Scientist: The target is a YybH family protein from an unclassified Sphingobium.

Target sequence: MKTKYTAGLIPIALAFAAPGVSAEVPGSAGQKDLVSAHAAWLARVNANDQVEGVKDFTDDALIVGGEGPIVEGRDAVRDYVAILGGRPGFNVAFDLERATVSSDGAIGYVIGSAMITSLDSNRRRVGGRVRLLTVWRKIDGVWKCYIDAPLSVPS

Starting minibinder: MSSFSYSFPLSPYEFVRFLFSLIESPDLSPEDEEDVFEAIIAFRRGEKVRFTERYLEIYRASR

The predicted pose of the binder on its target:
């Protein structure tokens, strides 16, 4: 920096603080928290933490897009989580594309690509890439998954 | 253009495919995002899901 003596003046902060609310936009702050909750959820999935993993879902959660029946409600979610946790080497690697939160901060979604894999009976890694959409609700200050929708990438 | 309400019982699979079509639309505005959230809540409550004519065009094209 060749230009000096601007250390005592940060008028740029004043000029760009003029809206006053840019740092407190509810969607922006809620979006960071949602992305963190989503990452923590996948970490629990990959750790096979079934007890805490079930608590990541709402009581009326819906899981759609996998093979098998529609999963709806806490008991079905518990069974689903147990089935996944029983798969040897089950893993989800996620590439975040977008997260969006409603203006009132109460609901949001996360979308991206996921590589979902496990080991077959010959210990070969199998699975594939899906589009993963998850819808989340903020309940008592906590983001919980409301809809979990892994769809296969169309050919 | 005004919005229209449709009273269709969508299966969970049909609704999720519809959500993907809306969310991945290249023209999704912030106003459209709020409509997406309203549709999600209505679907899960068993209420009428509100569609604009634009969303119906996206839905039909995704079939």
């Amino acid at each position: 920096m060749k230009t000096k003596y601007t250390a005592g003046l940060i008028p740029i902060a004043l000029a760009f603080a003029a809206p006053g609310v840019s740092a407190e936009v509810p969607g922006s702050a809620g979006q960071k928290d949602l992305v963190s909750a989503h990452a923590a959820w996948l970490a629990r999935v990959n750790a096979n933490d079934q007890v805490e993993g079930v608590k990541d879902f709402t009581d009326d959660a819906l899981i759609v897009g996998g093979e098998g029946p529609i999963v709806e409600g806490r008991d079905a979610v518990r069974d689903y989580v147990a089935i996944l946790g029983g798969r040897p080497g089950f893993n989800v690697a996620f590439d975040l594309e977008r997260a969006t939160v409603s203006s009132d901060g109460a609901i949001g979604y996360v979308i991206g690509s996921a590589m979902i894999t496990s080991l077959d009976s010959n210990r070969r890694r199998v699975g594939g890439r899906v589009r993963l959409l998850t819808v989340w609700r903020k309940i008592d200050g906590v983001w919980k998954c409301y809809i979990d929708a892994p769809l296969s990438v169309p050919s | 253009m005004s919005s229209f309400s449709y009273s269709f019982p969508l299966s969970p699979y049909e609704f999720v495919r519809f959500l993907f079509s809306l969310i991945e639309s290249p023209d999704l505005s912030p106003e459209d995002e709020e409509d997406v959230f309203e549709a999600i809540i209505a679907f899960r409550r068993g209420e009428k899901v509100r569609f604009t004519e634009r969303y119906l065009e996206i839905y039909r094209a995704s079939r």

Colleague: Every structure and effect on binding here is a computed estimate, presumably reasonable, but not a measurement.

Scientist: The first design makes the binder swaps E24F and E34L. E24 touches the target's I111 and forms a salt bridge with its R131, while E34 meets its S102 and hydrogen-bonds to its S103 backbone. What is your best estimate: is binding strengthened, weakened or preserved?

Colleague: Weakened, by this estimate, so the start remains the incumbent. F24 lies against target I111 and R131, but L34 finds no lasting partner. The lost polar contacts or the ring's bulk could be responsible.

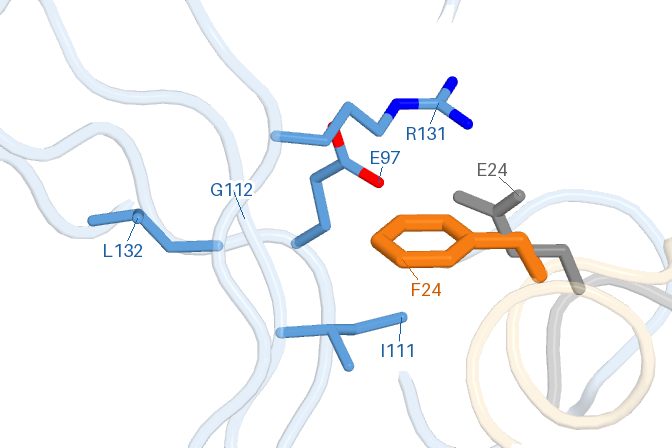
E24F beside target I111 and R131, with the old side chain gray, the new one orange and target residues blue. Dashes in these pictures mark polar contacts in a single prediction; the text goes by what most predictions agree on, which may be fewer bonds.

Scientist: Next are P12V, V16M and E33M. On the target, P12 touches L62 and I70, V16 meets V64, A149 and L151, and E33 contacts T100 and hydrogen-bonds to Y109. Do these swaps make a weaker binder?

Colleague: Yes, far weaker in the prediction. The binder shifts, and the three positions keep only target I70, V64 and Y109, respectively. Methionine may fit poorly at 16, though no swap is isolated.

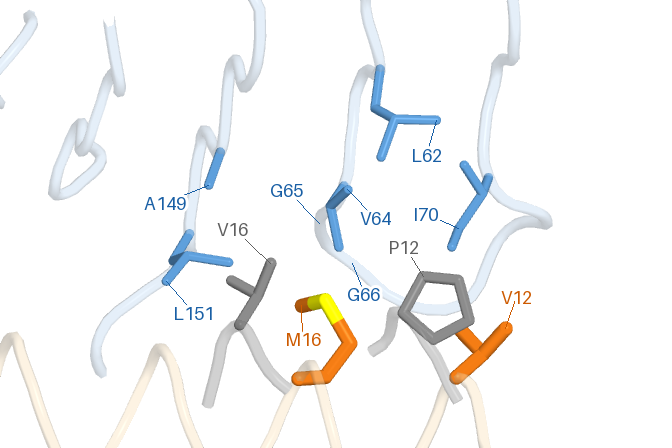
V16M and P12V near target L62, V64, I70 and A149.

Scientist: Take E24K, E33Q and I40T. E24 pairs with target R131, E33 bonds to target Y109, and I40, in the second helix, rests on target V135 and Y146. Would binding suffer?

Colleague: Yes, it is expected to. Q33 hydrogen-bonds to target T100, but K24 and T40 only graze their partners. Lysine brings like charges together, and threonine probably covers the hydrophobic patch less well.

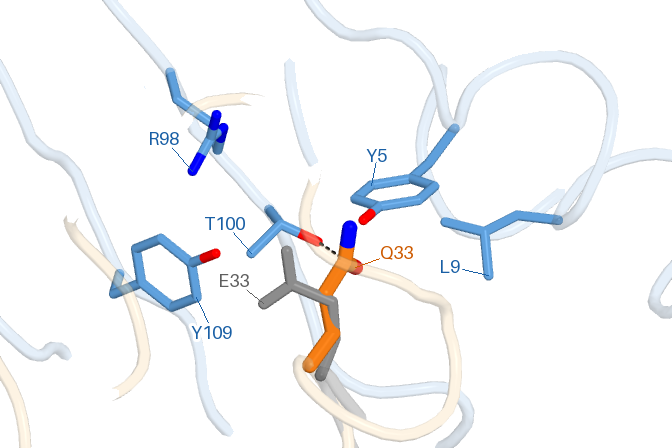
E33Q near target T100 and Y109.

Scientist: L19, in the first helix, touches target L133, and the loop residue L28 brushes target R98 and Y109. Where does L19N with L28F land relative to the incumbent?

Colleague: Far below it, as modelled. F28 leans on target R98, but N19 loses its contact, and binder I23 loses its backbone hydrogen bond to that arginine. I suspect the polar asparagine is a poor partner for the target's leucine.

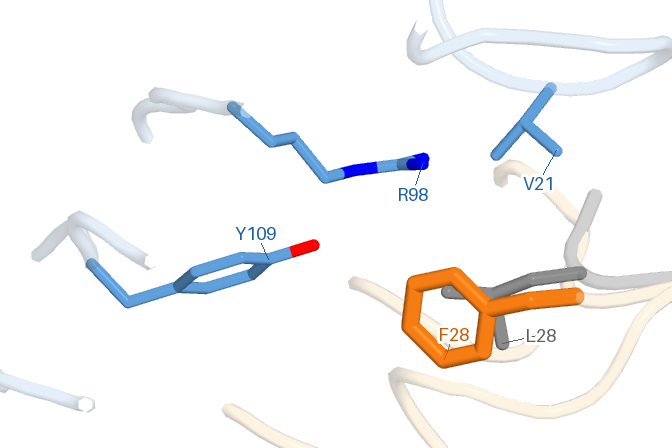
L28F near target R98 and Y109.

Scientist: Now R17F, E24D and R44Y. R17 skims target L151, and E24 pairs with target R131. R44 bonds to the target's D60 backbone, pairs with its E72 and touches its L62, Y146 and I147. How does this design stack up?

Colleague: Far behind in the prediction. It has no reliable placement on the target, so there are no new contacts to explain the drop.

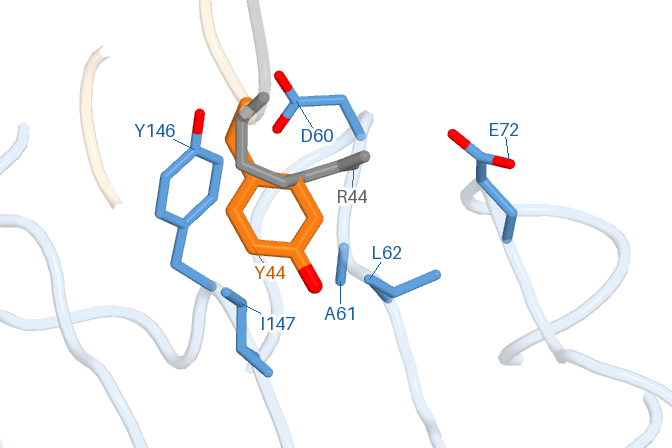
R44Y, overlaid on the earlier design's pose, near target D60, E72 and Y146.

Scientist: Consider L19I, F20N and E34I. L19 meets target L133, F20 spans target I111, R131, L133, A149 and L151, and E34 bonds to target S103. Do you estimate stronger, weaker or preserved binding?

Colleague: Weaker, by this estimate. N20 keeps only target L151, I19 hardly reaches target L133, and I34 has no stable contact. Removing the large ring plausibly leaves these target strands poorly covered.

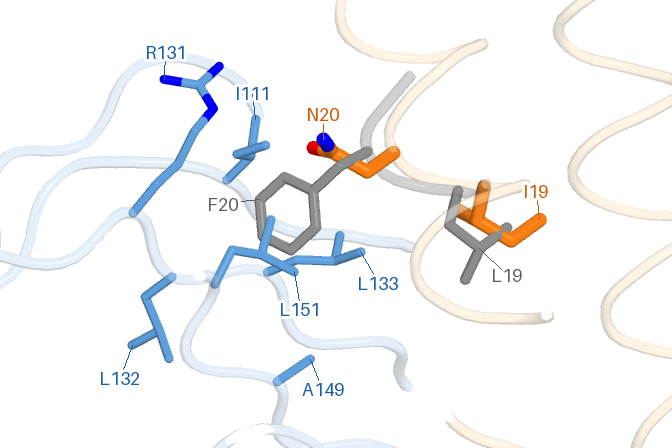
F20N and L19I near target I111, L133 and L151.

Scientist: F20Y and E24Q alter that same broadly packed ring and the salt bridge to target R131. Is this a weaker binder?

Colleague: No, predicted binding is about unchanged. Y20 still covers target I111, R131 and L151, and Q24 hydrogen-bonds to that arginine. Keeping an aromatic ring seems sufficient at 20, and the charge at 24 looks dispensable.

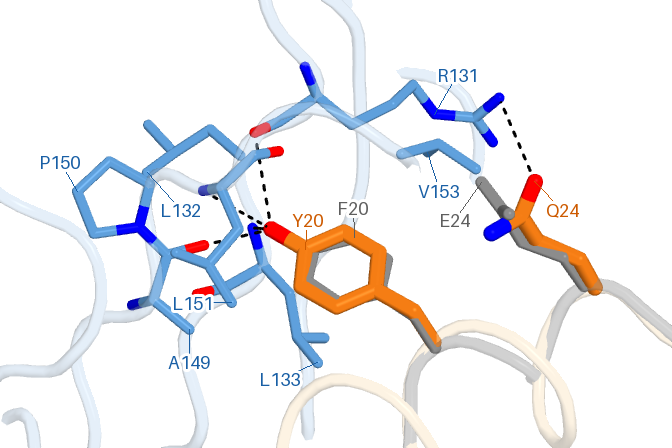
F20Y and E24Q near target R131, L133 and L151.

Scientist: P12 sits on target L62 and I70, and E24 on target I111 and R131. With P12A and E24L, would binding suffer?

Colleague: No, it is computed to hold about steady, and the incumbent stays. A12 makes only glancing contacts, while L24 lies against both of the glutamate's partners. Nonpolar packing may make up for the salt bridge.

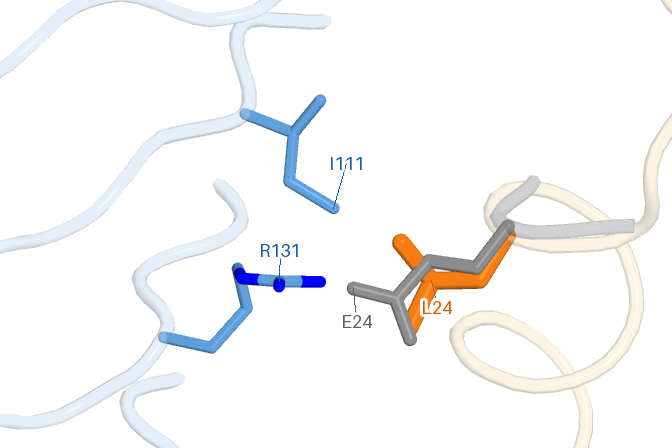
E24L beside target I111 and R131.

Scientist: Next come Y13R, F15L and L28Y. Y13 touches the target's V64 and I70 and bonds to its G68 backbone. F15 has no lasting contact, and L28 brushes target R98 and Y109. Where does this land?

Colleague: Above the incumbent in the prediction, so all three swaps carry forward. R13 hydrogen-bonds to the backbone of target G65, G66 and G68. Y28 rests on target R98 and bonds to target Y109, while L15 grazes target I147. Arginine likely suits the glycine-rich loop's accessible carbonyls, and tyrosine offers both a ring and a hydroxyl, but the credit cannot be divided.

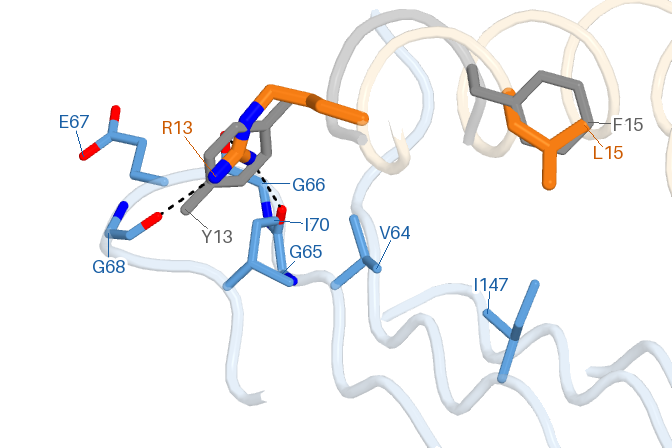
Y13R and F15L near target G65, G66, G68 and I147.

Scientist: R13 now holds that loop, V16 touches target V64 and A149, and I40 meets target I107, V135 and Y146. How does a design with R13L, V16I and I40E compare?

Colleague: Far behind, as computed. I16 adds target I147, but L13 trades the loop's hydrogen bonds for contact with target V64, and E40 loses target I107. Losing those bonds and putting a charge on a hydrophobic patch may both hurt.

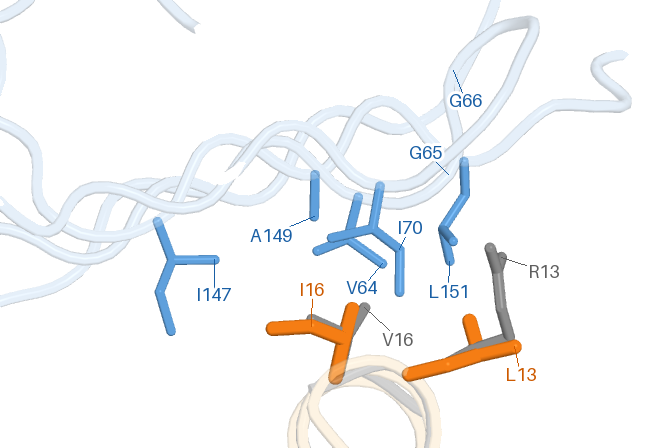
V16I and R13L near target V64, G65, G66 and I147.

Scientist: L15 only skims target I147, and E24 pairs with the target's R131 while close to its negatively charged E97. Would you expect L15V with E24Y to strengthen, weaken or preserve binding?

Colleague: Weaken it, by this estimate. Y24 hydrogen-bonds to both charged residues, yet V15 loses contact, and the bonds from R13 to target G65 and from I23 to target R98 disappear. A ring at 24 may unsettle the surrounding fit, as it may with E24F.

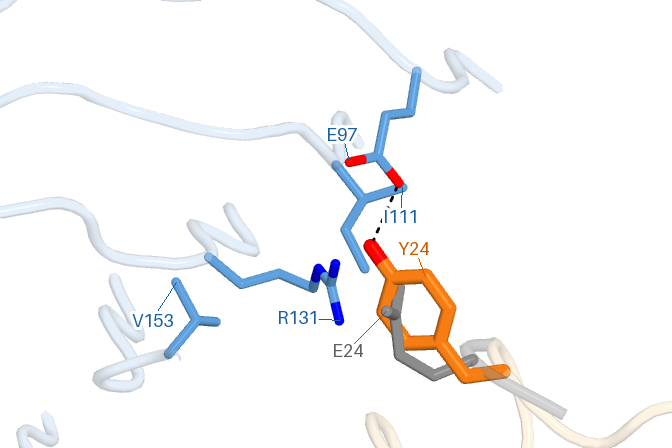
E24Y among target E97, I111 and R131.

Scientist: F18 has no stable target contact, and E33 now touches and hydrogen-bonds to target T100. Do F18Y and E33D make a weaker binder?

Colleague: No, a stronger one is predicted, and it becomes the incumbent. Y18 stays off the target, D33 touches and bonds to target Y109, and binder Y28 gains a hydrogen bond to target R98. The shorter acid may fit better here, though an indirect effect of Y18 is possible.

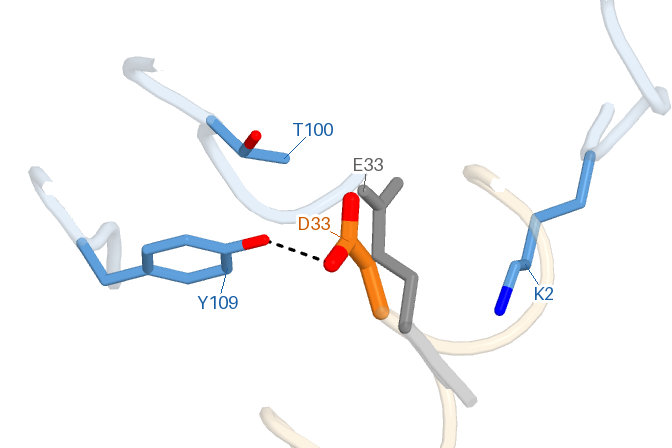
E33D near target T100 and Y109.

Scientist: S5F, D35Y and A39V change one strand residue and two in the second helix, none in lasting contact with the target. Would binding suffer?

Colleague: No, modelled binding improves, and all three are kept. The new residues also lack steady contacts, although R13 gains target I70, F20 gains target I111 and A149, and some other contacts lapse. The contacts don't clearly explain the gain.

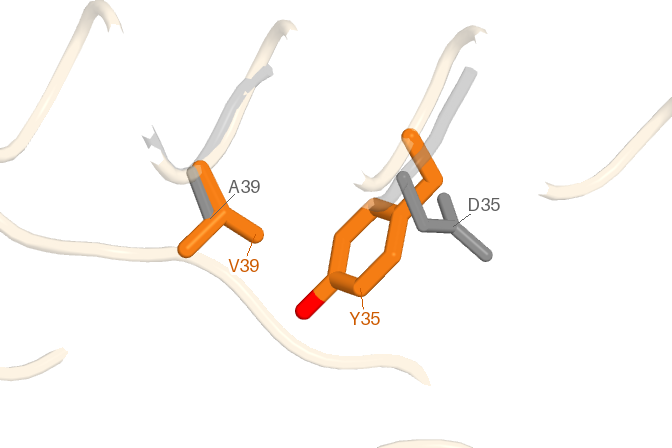
D35Y and A39V, with no target residue close enough to draw.

Scientist: Then V16Q, F20Y and F43A. V16 touches target V64 and A149, F20 covers the patch around target L133, and F43 meets target L62. Where does this design land?

Colleague: On par in the prediction, so the incumbent stays. Q16 bonds to the target backbone at V64 and P150, and Y20 does so at R131, L133 and A149, while A43 loses contact. The new bonds may only repay the lost packing and the cost of burying polar groups.

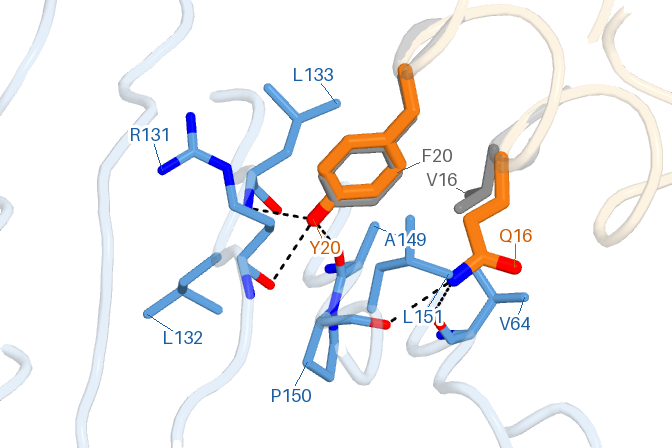
F20Y and V16Q near target V64, R131, L133, A149 and P150.

Scientist: P12 and R13 both touch target I70, R13 also bonds to target G68, and I23 sits on target Y109, I111 and L133. How do P12L, R13S and I23Y stack up?

Colleague: Behind the incumbent, as modelled. L12 adds target L62, V64 and I147, but S13 lets go of the loop. Y23 bonds to the target's E97 and meets its R98, leaving its Y109 and L133. Those losses probably outweigh the additions.

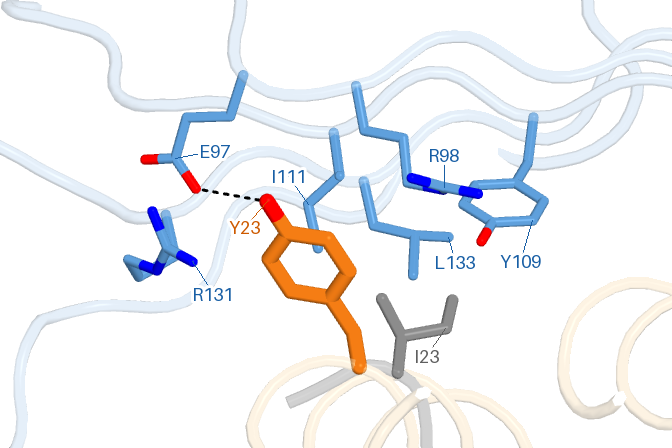
I23Y near target E97, R98, Y109 and I111.

Scientist: Now R13V, Y28D and R44L. R13 bonds to target G68, and Y28 contacts target R98 and Y109. R44 pairs with the target's D60 and touches its Y146 and like-charged R137. What is your estimate for binding?

Colleague: It is predicted to weaken. V13 keeps only target I70, D28 forms a salt bridge with target R98, and L44 retains target R137 and Y146. The new charge pair apparently cannot replace the polar links lost at all three positions.

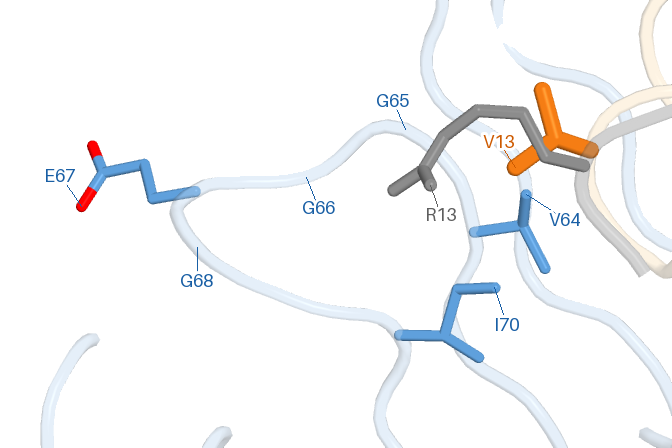
R13V near target G68 and I70.

Scientist: I23 rests on target Y109, I111 and L133, and I40 on target I107, V135 and Y146. Do I23M and I40Q make a weaker binder?

Colleague: Yes, weaker as computed. M23 keeps those partners and adds a backbone bond to target R98, while Q40 loses target I107. Polarity at 40 is the likelier cause, consistent with the threonine and glutamate designs.

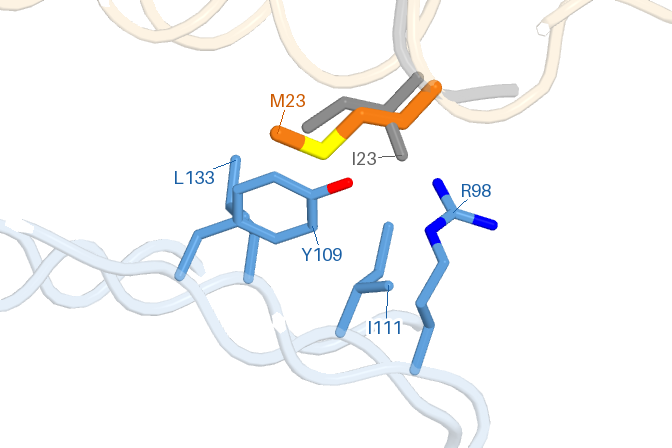
I23M near target R98, Y109, I111 and L133.

Scientist: Which design is best overall?

Colleague: The one carrying S5F, Y13R, F15L, F18Y, L28Y, E33D, D35Y and A39V. It is predicted to bind far better than the start, with a confidently modelled interface.

Final sequence: MSSFFYSFPLSPRELVRYLFSLIESPDYSPEDDEYVFEVIIAFRRGEKVRFTERYLEIYRASR

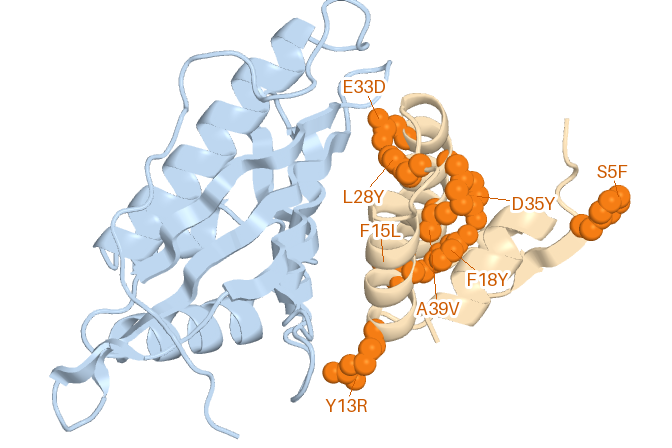
The final complex, with the target pale blue, the binder pale orange and side chains that differ from the start as orange spheres.

Scientist: So what does this target want from a binder?

Colleague: The predictions favor hydrophobic cover for its strands: V16, L19, an aromatic ring at 20 and I23 from the binder's first helix, and I40 from the second. Binder V36 and F37 add packing around target Y109, though neither is ever swapped. Glutamine at 16 is tolerated in a design where it bonds to the target backbone.

Around that core, they favor binder residues that make polar links: arginine at 13 for the target's glycine-rich loop, tyrosine at 28 for its R98 and Y109, aspartate at 33 for its T100 and Y109, and arginine at 44 for its D60. Binder position 24 accepts glutamate, glutamine or leucine.

Since the swaps come in groups, each preference is an inference. With that caution, the predictions favor avoiding polar residues at 19 and 40, a small side chain at 20, lysine or a ring at 24, and replacements at 13 that give up the hydrogen bonds to the loop.